User: My target is the sulfur carrier subunit of molybdopterin synthase from Actinomycetes, and my binder is a nanobody. Where do they meet?

Target: MTRVSDKVTIQVRYFAGARAAAGIQEENIALPAGATVADAARAVSERHGEKLSGVLTACSFLLDGIAVRSPATRLSDGTQLDVLPPFAGG

Starting nanobody: ELQLVESGGGLVQAGGSLTVSCAASGFTVDEYVMHWSRQAPGKERELVATINVLNFISYADTVKGRFTISRDNAKNTLYLQMNSLKPEDTAMYYCARTITPFTGELYWGQGTQVTVSG

Backbone model:
């Protein structure tokens, strides 16, 4: 059964090497309701190709400023996902 | 206290398979970016495989298609399954964890020796 309001929209912000790999500082992405941080990471990886997908394997993630420690962490509409490669210049 | 203890190394013939393990304590392996690296005699340390908290994985080109990184969260253990081993895979294999989620500095284990003969 399809839910009412079948999408969540999140802002993805890219830092340091992830920004260079994505070619943009930030973007909004829409995902099915119930999507997880892993789903968001997969979506941006597919959108931006092999350069970003390679960088993502070493990245940590913040969801509304809180460190993501599980791929199953669910997204809420309007939430912010930060993509942080290791050693982003200090 | 944080510890990484590698095991499972040994002598294996070329073309063979071997799995090395890294038992972790003081943290949970699924909450950090984890790595396998190796260092052959007289060579620089080489990153072999990486797995992040979202289970995205990368491999060095030299091992792609032959090696598999995984973890078992119930046992708090990181694995490297090595197939189609070659003499050039002979090295000390180290697991490592990031010191914090956002830094490139690593905690290293003591290593386990893999020797591929033939």
């Amino acid at each position: 059964m399809t839910r009412v309001s079948d999408k969540v929209t999140i802002q993805v912000r890219y830092f340091a090497g992830a920004r260079a790999a994505a070619g943009i500082q930030e973007e909004n992405i829409a995902l099915p309701a119930g999507a997880t941080v892993a789903d968001a990471a997969r979506a941006v990886s597919e959108r931006h190709g092999e350069k970003l997908s390679g960088v993502l394997t070493a990245c940590s993630f913040l969801l509304d400023g809180i460190a993501v420690r599980s791929p199953a962490t669910r997204l809420s509409d309007g939430t912010q996902l930060d993509v942080l490669p290791p050693f982003a210049g200090g | 206290e944080l510890q990484l203890v590698e095991s499972g190394g040994g002598l294996v013939q070329a073309g063979g398979s071997l799995t090395v393990s890294c038992a972790a304590s003081g943290f949970t392996v699924d909450e950090y970016v984890m790595h396998w690296s190796r260092q052959a005699p007289g060579k620089e340390r080489e990153l072999v495989a990486t797995i992040n908290v979202l289970n995205f994985i990368s491999y060095a080109d030299t091992v792609k298609g032959r090696f598999t990184i995984s973890r078992d969260n119930a046992k708090n253990t990181l694995y490297l399954q090595m197939n189609s081993l070659k003499p050039e895979d002979t090295a000390m294999y180290y697991c490592a964890r990031t010191i914090t989620p956002f830094t490139g500095e690593l905690y290293w284990g003591q290593g386990t020796q893999v020797t591929v003969s033939g």

Expert: The site spans helical target residues such as Leu56, Thr57 and Ala58, strand residues including Phe61, Leu62 and Leu84, and loops around Arg69 and Pro86. Numbering is sequential along each chain and follows no antibody scheme. All structures and binding outcomes here are computed predictions, not laboratory measurements.

User: Binder Ile51, in CDR2, only grazes target Thr57. Could I51L give a tighter hold?

Expert: No, the predicted hold is looser. The candidate has no reliable pose, so contacts cannot explain the loss. Ile51 may help shape CDR2.

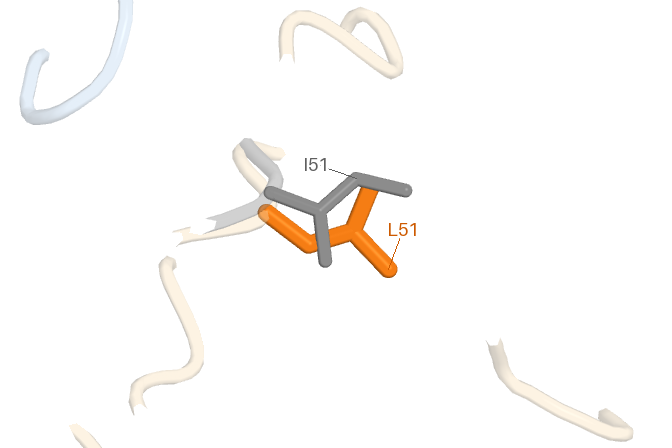
The I51L mutation, old side chain gray and new one orange, with no target residue (blue in other close-ups) near enough to draw. Here and below, any dashes link polar atoms that lie close in one sampled model; a bond that most other predictions lack is treated as absent in the text.

User: In CDR3, Phe102 rests against target Leu62 and Leu84. Does binding go down after F102L?

Expert: No, predicted binding stays about level. Leucine still meets Leu84 but not Leu62, suggesting that the aromatic ring is dispensable. The starting sequence remains the working design.

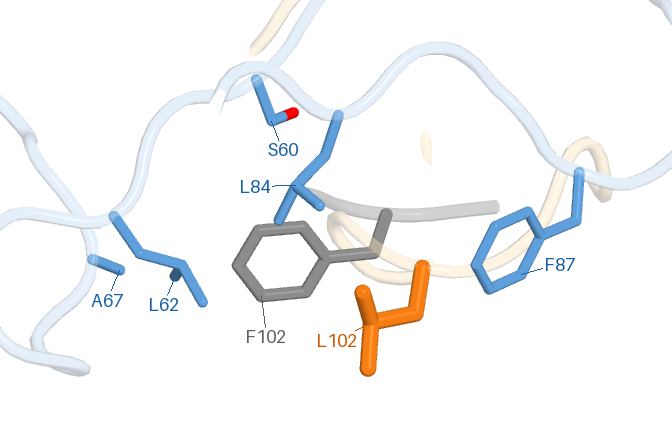
F102L beside target Ser60, Leu62, Ala67, Leu84 and Phe87.

User: Asn52 in CDR2 hydrogen-bonds to the backbone of target Leu56 and lies against Thr57. Is N52R an upgrade?

Expert: No, it is a large predicted downgrade, and the binder cannot be placed with confidence. Arginine is probably too long to reproduce asparagine's close approach to the backbone.

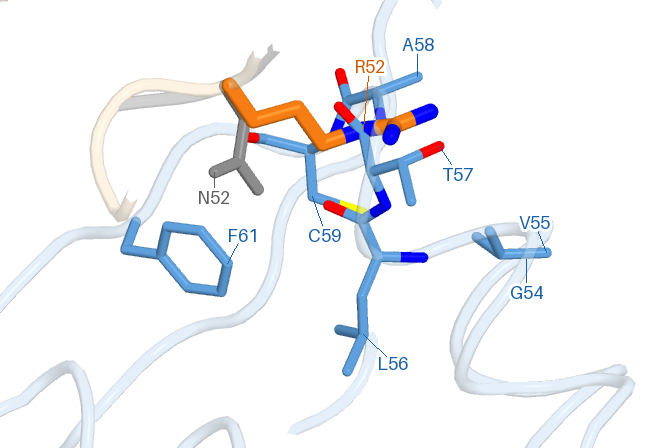
The N52R variant laid onto the earlier design's pose, near target Leu56, Thr57, Ala58 and Phe61.

User: Tyr32 in CDR1 brushes target Arg69. How does Y32M change affinity?

Expert: It probably lowers it, according to the prediction. No dependable pose emerges, so the reason is uncertain, though methionine lacks both a ring that could support the loop and a hydroxyl that could engage arginine.

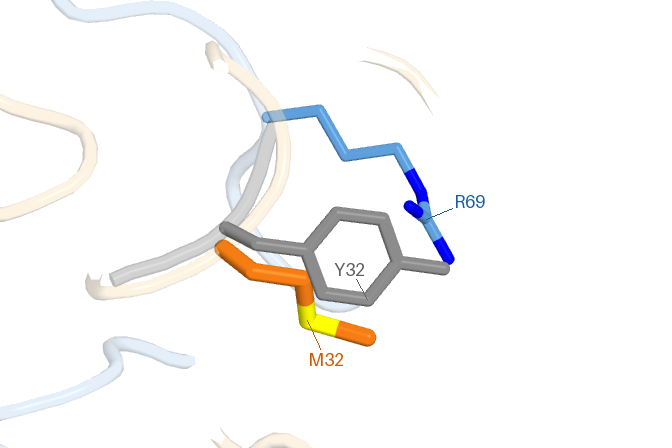
Y32M with target Arg69.

User: Binder Phe56, in CDR2, sits against target Ala41, Leu56 and Thr57. Does F56T disrupt association?

Expert: Yes, predicted association is severely disrupted, leaving the binder's placement unclear. A short, polar threonine probably cannot cover this helical patch as a large hydrophobic side chain does.

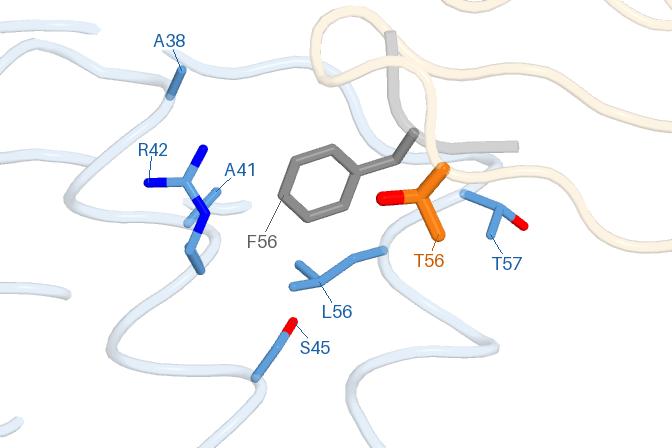
F56T among target residues including Ala41, Leu56 and Thr57.

User: Back at binder Asn52, with its bond to target Leu56 and contact with Thr57, could N52Y tighten the hold?

Expert: No, the modelled hold is far looser, again without a trustworthy pose. Tyrosine and arginine differ chemically but are both bulky, which suggests that this spot suits a compact hydrogen-bonding group.

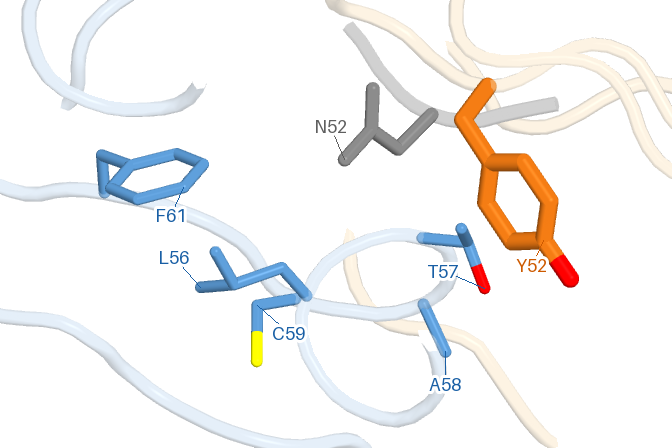
N52Y with target Leu56, Thr57, Ala58, Cys59 and Phe61.

User: F56Y adds a hydroxyl to the binder ring that meets target Ala41, Leu56 and Thr57. Does binding drop?

Expert: No, it is predicted to stay roughly level. Tyrosine keeps the Leu56 and Thr57 contacts, though not Ala41. The ring apparently does much the same job, and the working design keeps phenylalanine.

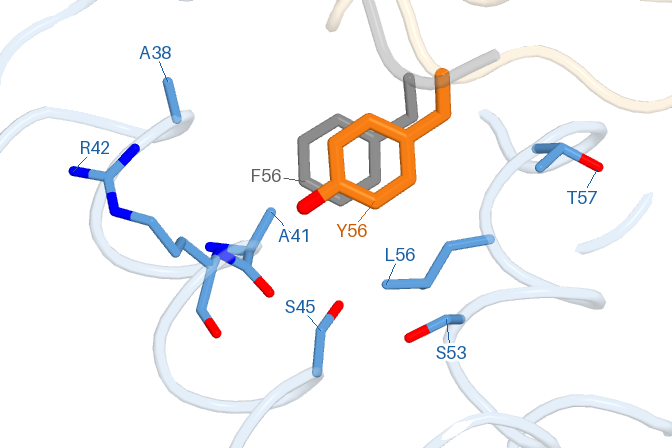
F56Y near target residues including Ala41, Ser53, Leu56 and Thr57.

User: F102E puts a charge where binder Phe102 touches target Leu62 and Leu84. Is that an upgrade?

Expert: No, it is a sideways move in predicted binding and is not kept. Glutamate leaves both leucines and only skims target Phe87. Losing that packing at so little cost suggests that it contributes little in this design.

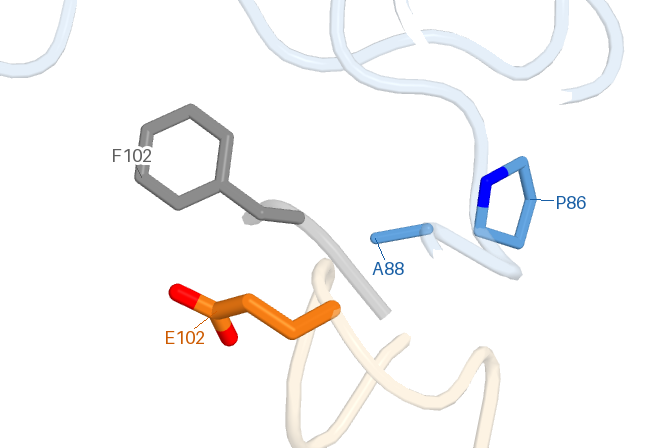
F102E, with the old binder laid onto the new pose, near target Pro86 and Ala88.

User: What does I51Y do to affinity, given binder Ile51's faint contact with target Thr57?

Expert: Expected affinity falls, and the pose is uncertain. Since both leucine and tyrosine do worse, isoleucine's particular shape may matter within the nanobody itself.

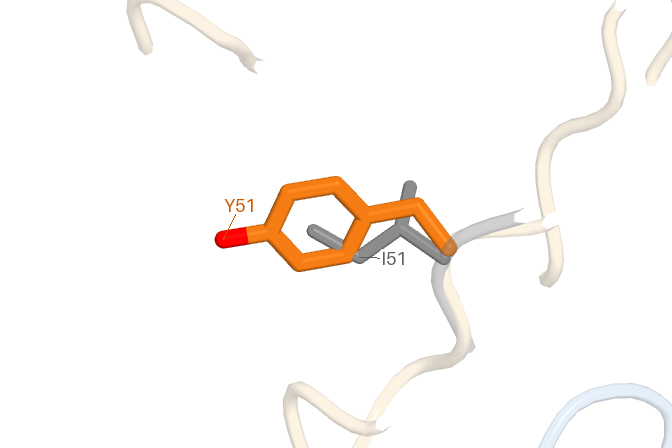
I51Y, with no target residue close enough to draw.

User: Thr98 in CDR3 has no consistent contact with the target. Does T98R disrupt association?

Expert: No, predicted association is strongly promoted, and T98R enters the working design. Arginine hydrogen-bonds to the backbone of target Ala58 and leans on Pro86. Its length probably bridges a gap that threonine cannot, bringing hydrogen-bond donors to an exposed carbonyl.

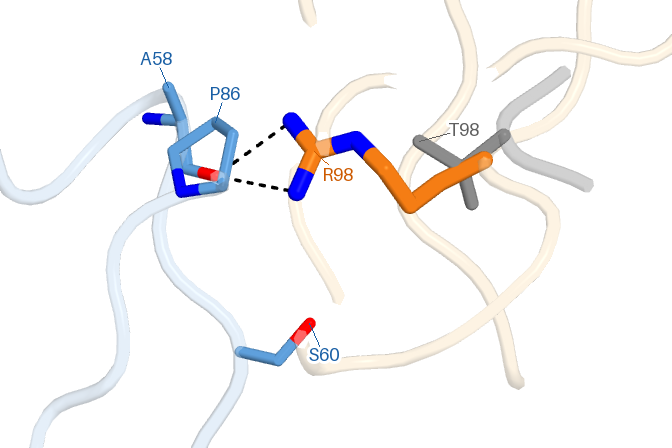
T98R with target Ala58, Ser60 and Pro86.

User: Asp30 in CDR1 makes only glancing contact with target Arg69. Could D30S give a tighter hold?

Expert: Yes, the predicted hold is tighter, so D30S is carried forward too. Serine touches Arg69 just as lightly, so this contact does not explain the gain.

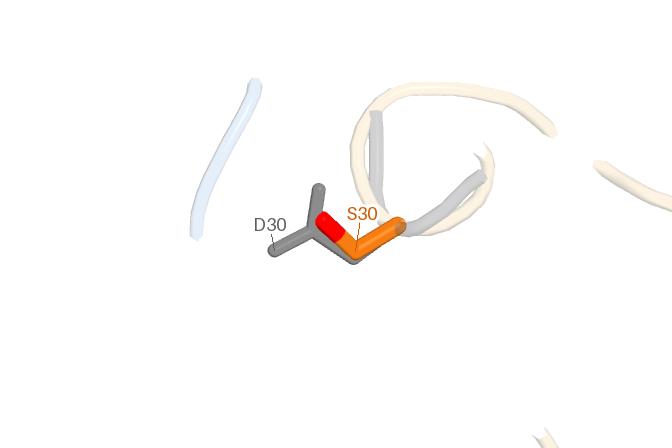
D30S, with no target residue within drawing distance.

User: Gly104 in CDR3 lightly touches target Pro86, Phe87 and Gly90. Does binding go down with G104I?

Expert: Yes, computed binding goes down. Isoleucine packs against target Pro86 and Ala88 and forms a backbone hydrogen bond with Phe87. Binder Pro101 and Phe102 gain contacts too, including with target Ser60, but binder Arg98 loses a hydrogen bond it makes to Ser60 in the working design. The added bulk may shift CDR3 at a cost the new contacts do not repay.

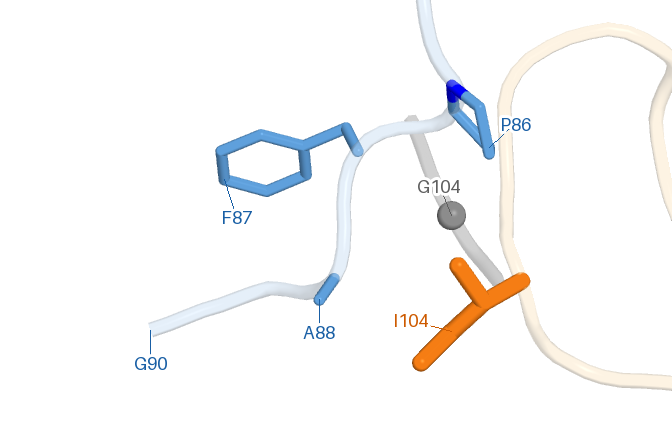
G104I beside target Pro86, Phe87, Ala88 and Gly90.

User: Binder Phe56 still covers target Ala41, Leu56 and Thr57. Is F56M an upgrade over the working design?

Expert: Yes, it is a predicted upgrade, and it is kept. Methionine holds on to Leu56 and Thr57, while binder Arg98 trades its bond to target Ser60 for bonds to the backbones of Leu84 and Pro85. Methionine offers the hydrophobic reach that threonine lacks, and may let the binder settle better than either rigid ring does.

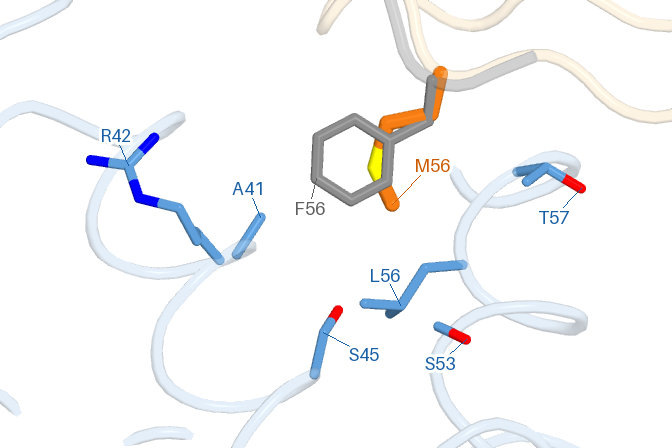
F56M among target residues including Ala41, Leu56 and Thr57.

User: Glu31 in CDR1 lies against target Arg69 and forms a salt bridge with it. How does E31D change affinity?

Expert: It lowers predicted affinity sharply. Aspartate keeps both the packing and the salt bridge, and binder Phe102 gains a backbone bond with target Phe87, but Arg98 loses its bonds to target Leu84 and Pro85. Reaching Arg69 with a shorter side chain may pull the binder out of position elsewhere.

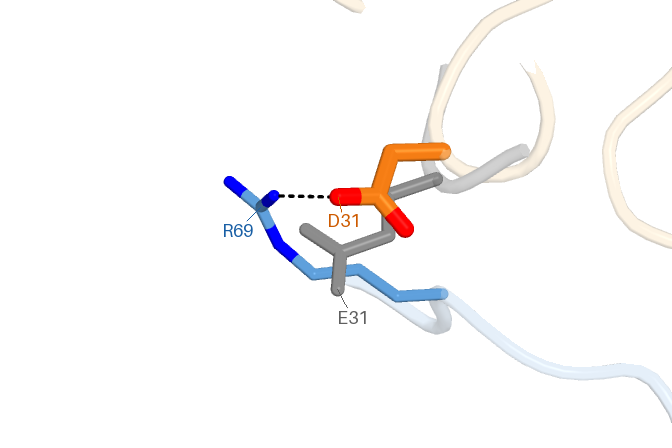
E31D with target Arg69.

User: Binder Gly104 now shares a backbone hydrogen bond with target Phe87. Does G104M disrupt association?

Expert: Yes, modelled association is weakened. Methionine keeps that bond and packs against target Pro86, Phe87 and Ala88, and binder Phe102 also bonds to Phe87. However, binder Arg98 lets go of target Leu84 and Pro85. As with isoleucine, bulk here seems to disturb the arginine's hydrogen bonding.

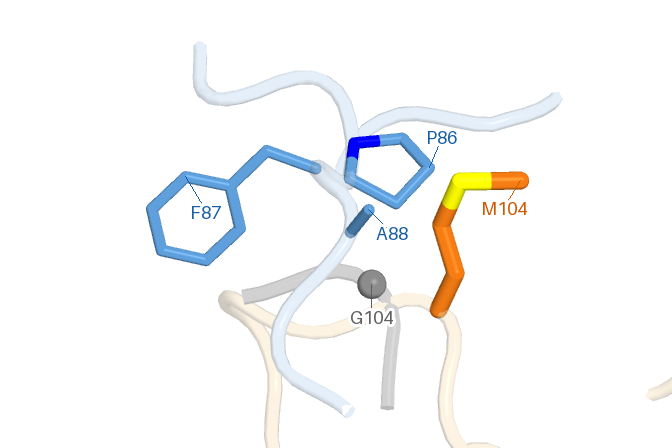
G104M beside target Pro86, Phe87 and Ala88.

User: Binder Arg98 bonds to the backbones of target Ala58, Leu84 and Pro85 and rests on Pro86. Could R98T tighten the hold?

Expert: No, the predicted hold is looser. Threonine makes no lasting contact, and although binder Val33 gains a contact with target Ala58, binder Phe102 loses target Leu62. This supports reading arginine as an anchor, and it stays.

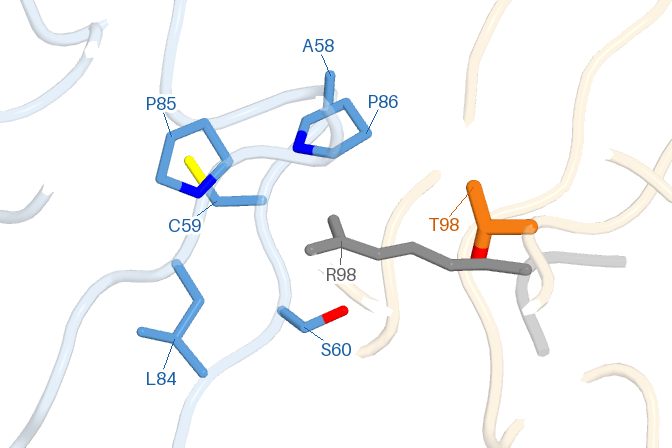
R98T with target Ala58, Cys59, Ser60, Leu84, Pro85 and Pro86.

User: Ile99 in CDR3 has no regular partner on the target. Does binding fall after I99A?

Expert: No, predicted binding stays about level. Alanine finds no partner either, so this side chain probably matters little to the interface. The mutation is not adopted.

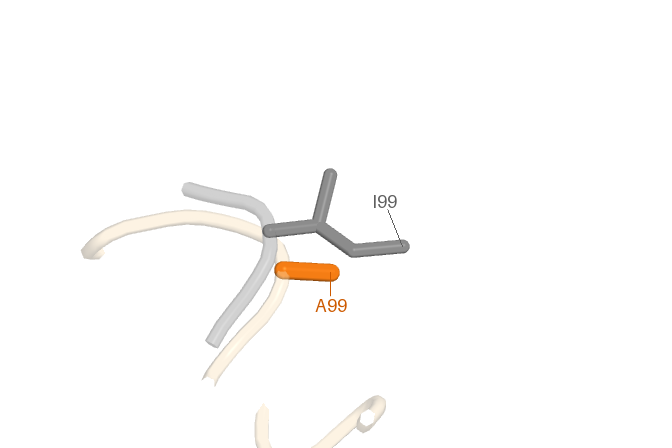
I99A, with no target residue near enough to show.

User: Which design comes out best overall?

Expert: The one carrying D30S+F56M+T98R. It is predicted to bind far better than the start, with a confidently modelled interface.

Final nanobody: ELQLVESGGGLVQAGGSLTVSCAASGFTVSEYVMHWSRQAPGKERELVATINVLNMISYADTVKGRFTISRDNAKNTLYLQMNSLKPEDTAMYYCARRITPFTGELYWGQGTQVTVSG

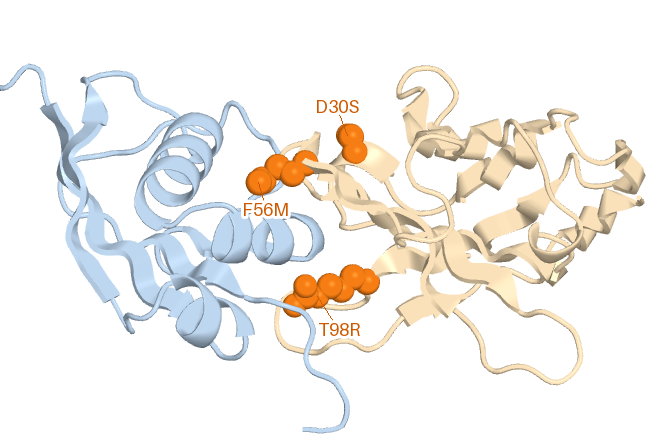
The whole final complex, target pale blue and binder pale orange, with the side chains changed by D30S+F56M+T98R as orange spheres.

User: What does this target want from a binder?

Expert: The predictions favor side chains of the proper length to reach the target's backbone: compact Asn52 for target Leu56, and long Arg98 for target Ala58, Leu84 and Pro85. Binder position 56 prefers a sizeable hydrophobic group against target Leu56 and Thr57, with methionine the best of those tried. In CDR1, they favor Glu31 for the salt bridge with target Arg69, Tyr32, which hydrogen-bonds to that arginine in the final model, and serine over aspartate at 30.

Other modelled contacts go untested by mutation: binder Val53 on the target's Arg69 loop, Leu54 on target Val37, Phe61 and Pro71, Ser58 on target Thr57, and Pro101 on target Leu62. Binder positions 99 and 102 tolerate the changes tried.

In the binder, the predictions argue against bulk at 52 or 104, a small polar residue at 56, a shorter side chain at 31 or 98, and replacing Tyr32 or Ile51. They favor preserving Arg98's hydrogen bonds over adding packing nearby.